Mutating a minibinder against a fungal DUF423 protein

The target, a fungal DUF423-domain-containing protein, has this sequence: MDRETFWKIGASYGAAAVALGAFGAHGLKRHINDPARIANWNTAAHYQLIHAVVVLVAGDHPVAASLLTAGMTMFSGSIYALTLDPARFRFMGPITPLGGLLMIAGWVTLAFSKSGNATRAMRL

The starting design, a 66-residue minibinder, has this one: DDPLKDFFEQQLEEQKEMLEELKEEKKEAKKKGGKKGKKKVKEIEAEIKWLKFGMATTIIVLNLLA

Predicted structure:
């Protein structure tokens, strides 16, 4: 993937995170009584937004951007599915921590990247 | 105080509870026996294996967040 693609992914995931977060805050309570499941959904939307911003600006670091994209898709996506229908999607349970591991790997990859590229990306 | 660490600690506890539930389901399927019981035991064993992989991964994440 190139920088333009990561820009579009980051922006799209950011928009989705805002919408999903708004649903978690205002709509999800009408369908789910368990406050822990609602909190999980909000965590998923929050982390999706944070990592979407990083992907948006990490185009010069395609390995890191790929790990962060895959990681946040797996982490947040599995939580959304498990929140909506935990019986149907319980096979996705192990995907959540695996996504977390990929997100951590993405951040570690950035930590070992050249600072000049990171500085230029942060100027956006 | 760390929201991500708290999240995965809670997830690990839920995984432990699910593991115990699956072990009880396995015992019940073994008691029933027959073709349906044997098939059900195999399905539960696969779920336990996948769940244990998830628990190991969660523990790794928690150690990295420590």
């Amino acid at each position: 993937m190139d920088r333009e693609t990561f820009w579009k992914i980051g922006a799209s995931y950011g928009a989705a995170a805002v919408a999903l977060g708004a649903f978690g805050a205002h709509g999800l309570k009408r369908h789910i009584n368990d406050p822990a499941r609602i909190a999980n959904w909000n965590t998923a939307a929050h982390y999706q937004l944070i990592h979407a911003v990083v992907v948006l600006v990490a185009g010069d670091h395609p390995v890191a951007a790929s790990l962060l994209t895959a990681g946040m898709t797996m982490f947040s996506g599995s939580i959304y599915a498990l929140t909506l229908d935990p019986a149907r999607f319980r096979f996705m349970g192990p995907i959540t921590p695996l996504g977390g591991l990929l997100m951590i790997a993405g951040w570690v990859t950035l930590a070992f990247s050249k600072s000049g590229n990171a500085t230029r990306a942060m100027r956006l | 105080d760390d929201p991500l660490k708290d999240f995965f600690e809670q997830q690990l506890e839920e995984q432990k509870e699910m593991l115990e539930e699956l072990k009880e389901e396995k015992k019940e399927a073994k008691k029933k026996g027959g073709k349906k019981g044997k098939k059900k035991v195999k399905e539960i064993e696969a779920e336990i294996k996948w769940l244990k992989f998830g628990m190991a991964t969660t523990i790794i994440v928690l150690n990295l967040l420590a």

The site is helical and largely nonpolar. From binder helix 1, L4, F7 and F8 gather around target F75, also reaching Y47, N40, I79, T96 and P97. From binder helix 2, W50, T57, T58, V61 and L64 follow the target stretch from F91 to I104, and E47 forms a salt bridge with target R90. All structures and outcomes here are computed predictions, with no experimental check. Each mutant is built from the best design so far and compared with it.

1. What does T57V, in helix 2, do? The ranking is about the same, and the mutation is dropped. Valine resembles threonine in shape, with a methyl replacing the hydroxyl, and both rest against target P97 and L98.

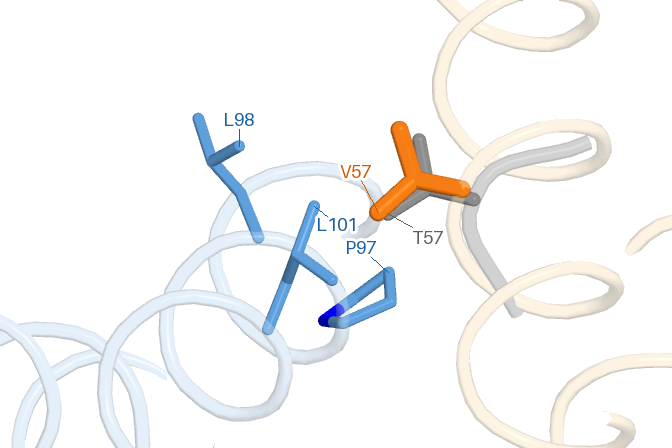
T57V beside target P97, L98 and L101, with the old side chain gray, the new one orange and target residues blue. The close-ups each come from a single predicted structure, whose polar contacts are dashed; the text counts only contacts that most of the models share.

2. How do E47H and T57S fare together? The pair is disfavored by the calculation. The mutant cannot be placed reliably, so its contacts are unknown. Histidine gives up the negative charge that paired with target R90, and serine offers less surface to P97 and L98. Either loss could be responsible.

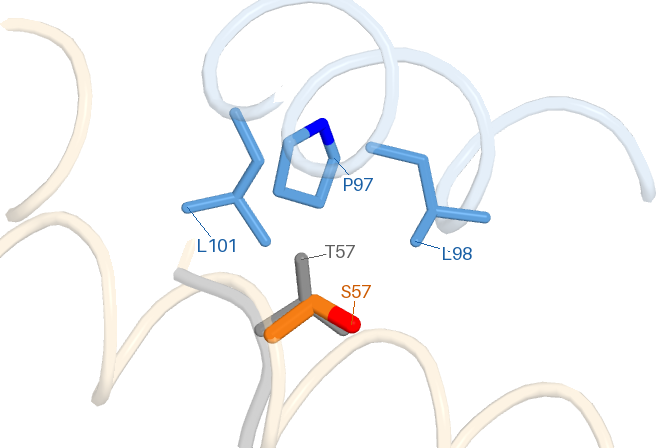
T57S with target P97, L98 and L101.

3. What follows from Q11N, in helix 1? It is predicted to diminish binding. Q11 only grazes target G93 and T96, and the mutant's placement is uncertain. Asparagine is one carbon shorter and less suited to helices, either of which may matter.

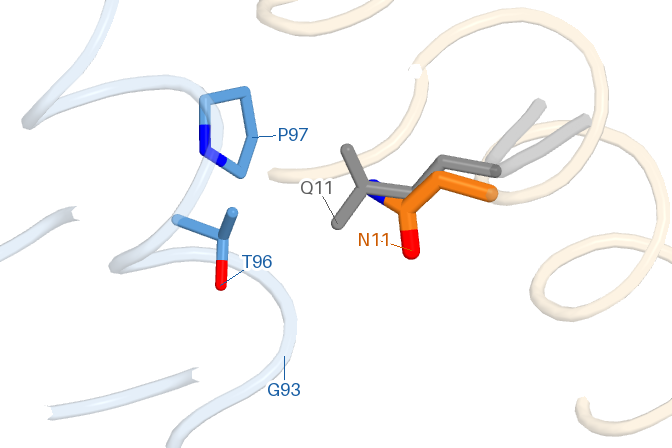
Q11N with target G93, T96 and P97.

4. And Q15R, one turn along? This mutant ranks worse. Q15 lightly touches target P97, and no dependable arrangement emerges with arginine. A long, charged side chain may be awkward beside this nonpolar surface.

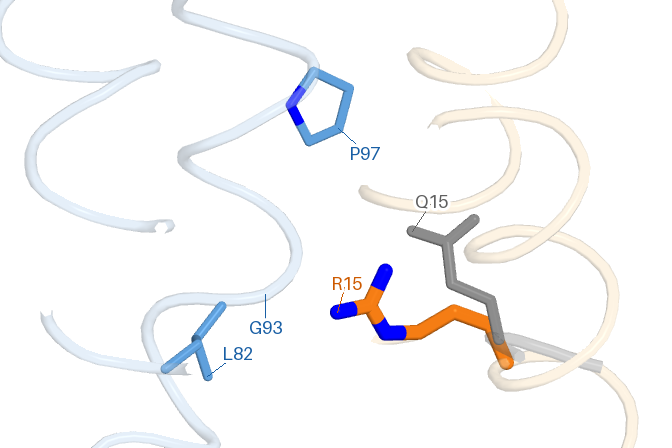
Q15R with target L82, G93 and P97.

5. What happens with Q11H? It is predicted to stabilize the complex greatly, and becomes the best design so far. Where glutamine brushed target G93 and T96, histidine hydrogen-bonds to the G93 backbone and packs against G93, T96 and P97. Glycine has no side chain to shield its backbone, so a flat ring with a polar nitrogen can plausibly lie close and bond to it.

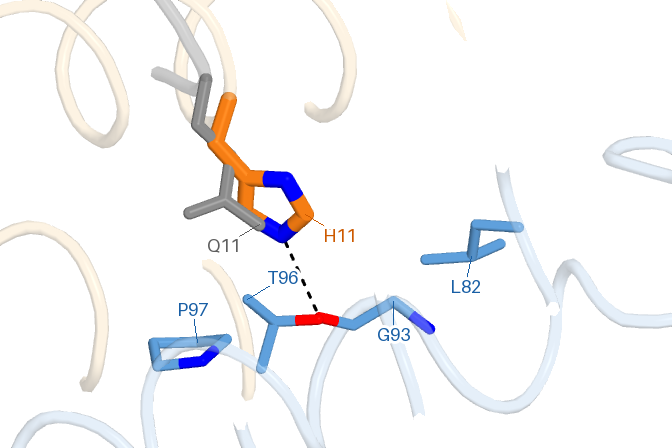
Q11H with target L82, G93, T96 and P97.

6. How does F7G combined with E25K compare? The calculation disfavors it. F7 lay against target N40, F75, I79 and T96, whereas glycine keeps only a faint contact with N40. Meanwhile, the salt bridge from binder E25 to target R90 gives way to two neighboring positive charges. Both changes look costly, but their shares cannot be separated.

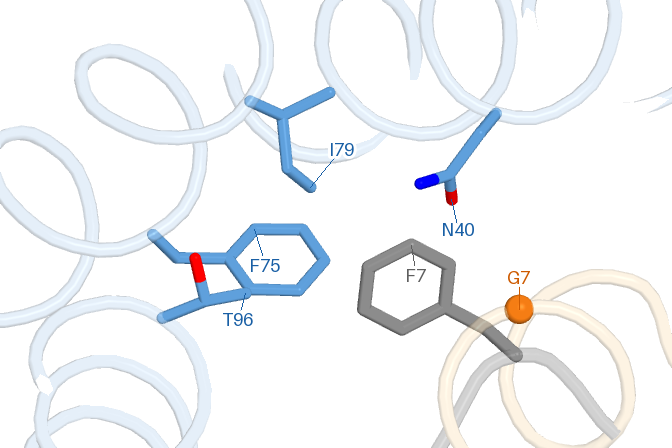
F7G with target N40, F75, I79 and T96.

7. What comes of Q15K with L64M? The pair is computed to be strongly unfavorable. Q15 skimmed target G93, P94 and P97, and L64 sat against I104, but the mutant has no trustworthy placement. Lysine repeats the positive charge of Q15R, although the more flexible methionine could also contribute.

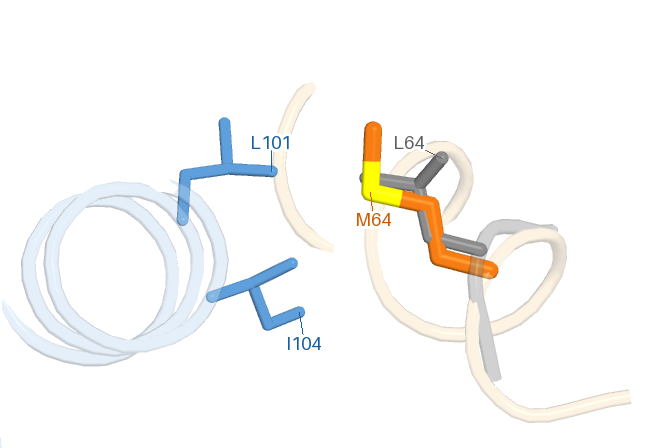
L64M with target L101 and I104.

8. Does I44L, in helix 2, make a difference? The ranking hardly moves, and I44 stays. Neither isomer makes steady contact with the target, which fits the lack of effect.

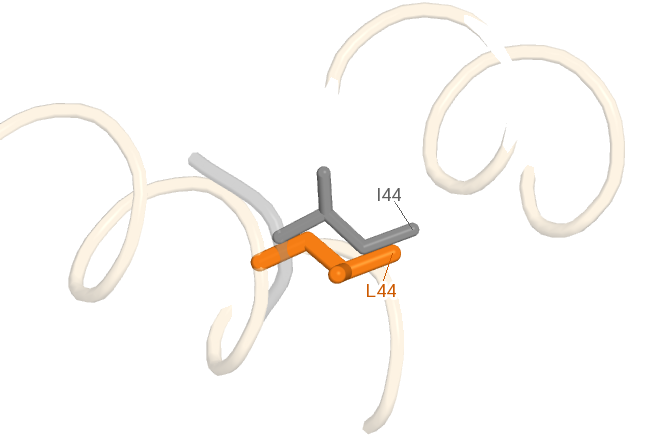
I44L, with no target residue near enough to draw.

9. What is the effect of F7Y? It is predicted to destabilize the complex. Tyrosine meets the same target residues as phenylalanine, N40, F75, I79 and T96, so the contacts do not explain the result. Its hydroxyl may be hard to accommodate in this partly nonpolar patch.

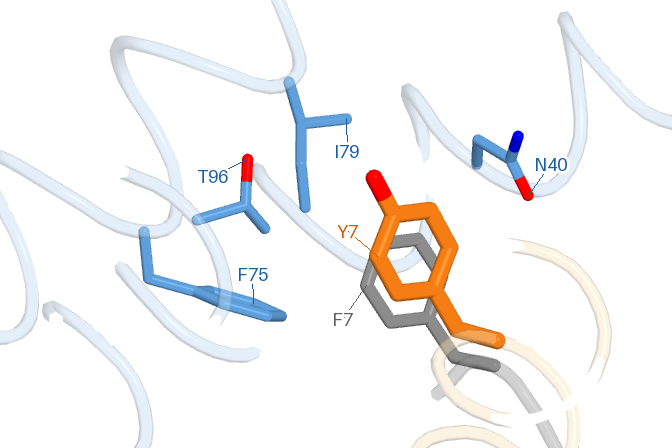
F7Y with target N40, F75, I79 and T96.

10. Where does D1S together with T57V rank? It ranks better, and both mutations are carried forward. Position 1, in the binder's terminal loop, has no steady target contact before or after. V57 keeps threonine's packing on target P97 and L98 but not on L101, so the contacts offer no clear reason for the gain. T57V alone was neutral in the starting design, and neither mutation can be credited separately here.

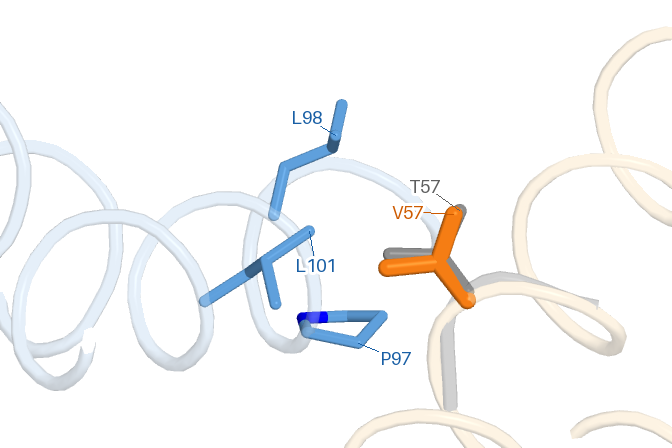
T57V with target P97, L98 and L101.

11. How does the complex respond to L4R and L51R? They are predicted to diminish binding sharply. L4 packed against target Y47 and F75, while L51 just reached P94, and the mutant's position cannot be resolved. Arginine at 4 would bring charge to an aromatic patch, and at 51 it might repel target R90. Either or both could be at fault.

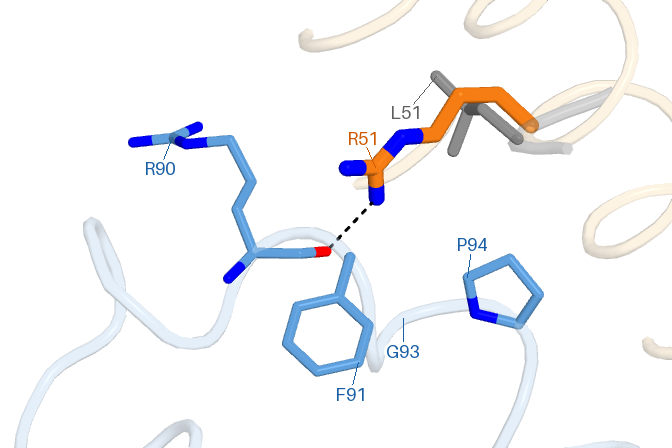
L51R with target R90, F91, G93 and P94.

12. What about F8V plus L22F, both in helix 1? This mutant ranks far worse. F8 covered target F75, T96 and P97, and L22 grazed R90, but the new contacts are too uncertain to read. Valine probably cannot fill the ring's space, though added bulk at 22 may also interfere.

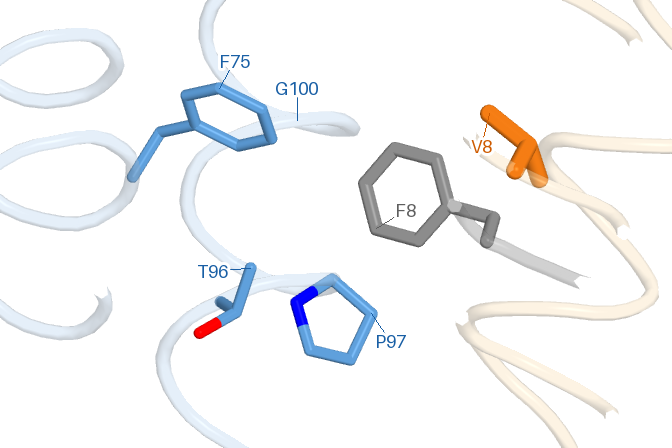
F8V with target F75, T96, P97 and G100.

13. How does I44L do in the present background? The calculation shows little preference, so it is not adopted. Isoleucine has no lasting target contact, and leucine only brushes target R90, apparently too lightly to matter.

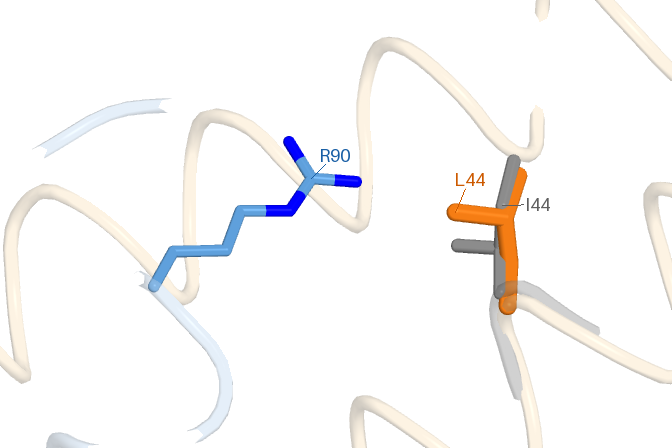
I44L with target R90.

14. What does L51H, in helix 2, bring? It is predicted to boost binding and joins the best design so far. Leucine's marginal touch on target P94 becomes real packing with histidine. Binder W50 also gains contact with target I95, while binder H11 loses its packing on P97. A flat, mostly uncharged ring may suit the proline better than leucine does.

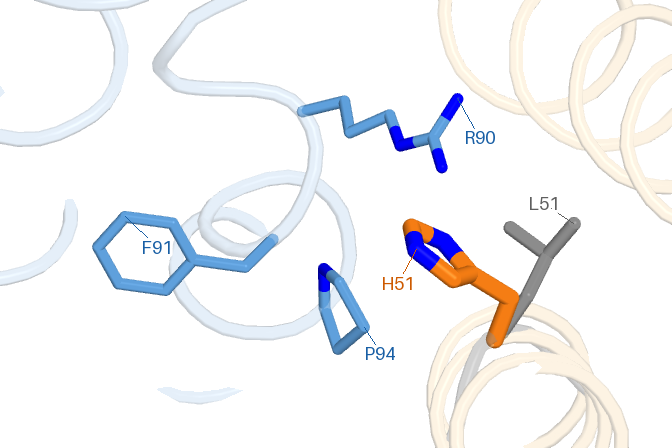
L51H with target R90, F91 and P94.

15. What results from D2N and M18V? The ranking is essentially unchanged, and neither is kept. Position 2 makes no steady target contact with either residue. M18 packed against target R90, which the shorter valine scarcely reaches, but binder L22 now packs there and may compensate.

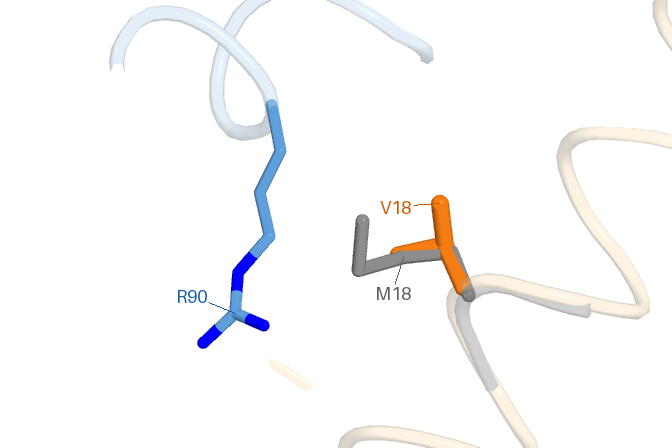
M18V with target R90.

16. What happens when H11Q restores the original residue? The reversal is disfavored by the calculation, so H11 stays. Glutamine loses the hydrogen bond to the target G93 backbone and only skims G93, T96 and P97. Binder V61 also loses its packing on P97. Binder H51 gains a hydrogen bond to the target R90 backbone, which apparently does not make up the difference.

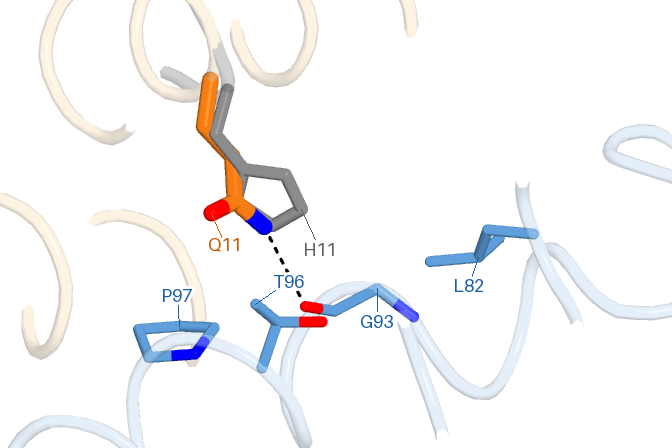
H11Q with target L82, G93, T96 and P97.

The best design overall comes from mutant 14 and carries D1S, Q11H, L51H and T57V. It ranks far better than the start, and its interface is predicted with confidence.

Its sequence is: SDPLKDFFEQHLEEQKEMLEELKEEKKEAKKKGGKKGKKKVKEIEAEIKWHKFGMAVTIIVLNLLA

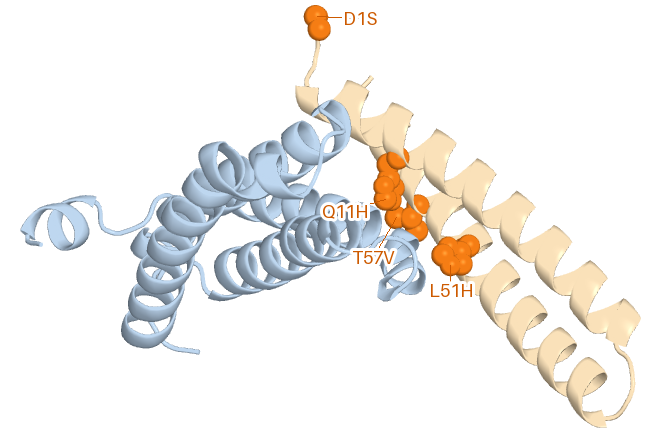
The final complex, with the target pale blue, the binder pale orange and the side chains that differ from the start as orange spheres.

For this target, the predictions favor nonpolar packing supported by a few well-placed polar contacts. The clearest preference is histidine at binder position 11, which bonds to the target G93 backbone and outranks glutamine in both directions of the swap. Histidine is also favored over leucine at 51, against target P94. Around target F75, the favored design keeps leucine at 4 and phenylalanine at 7 and 8, although only position 7 is tested alone.

Along binder helix 2, W50 bonds to the target F91 backbone and covers P94 and I95. F53, V57, T58, V61 and L64 supply mostly nonpolar surface to target P97, L98, L101 and I104, with threonine also tolerated at 57. Acidic side chains at binder positions 25 and 47 pair with target R90, and M18 packs against it.

The predictions argue against tyrosine at binder position 7, asparagine at 11 and arginine at 15. With less certainty, since the evidence comes from paired mutations, they also discourage shrinking 7, 8 or 57, removing the acids near target R90, and placing positive charge at 4 or 51.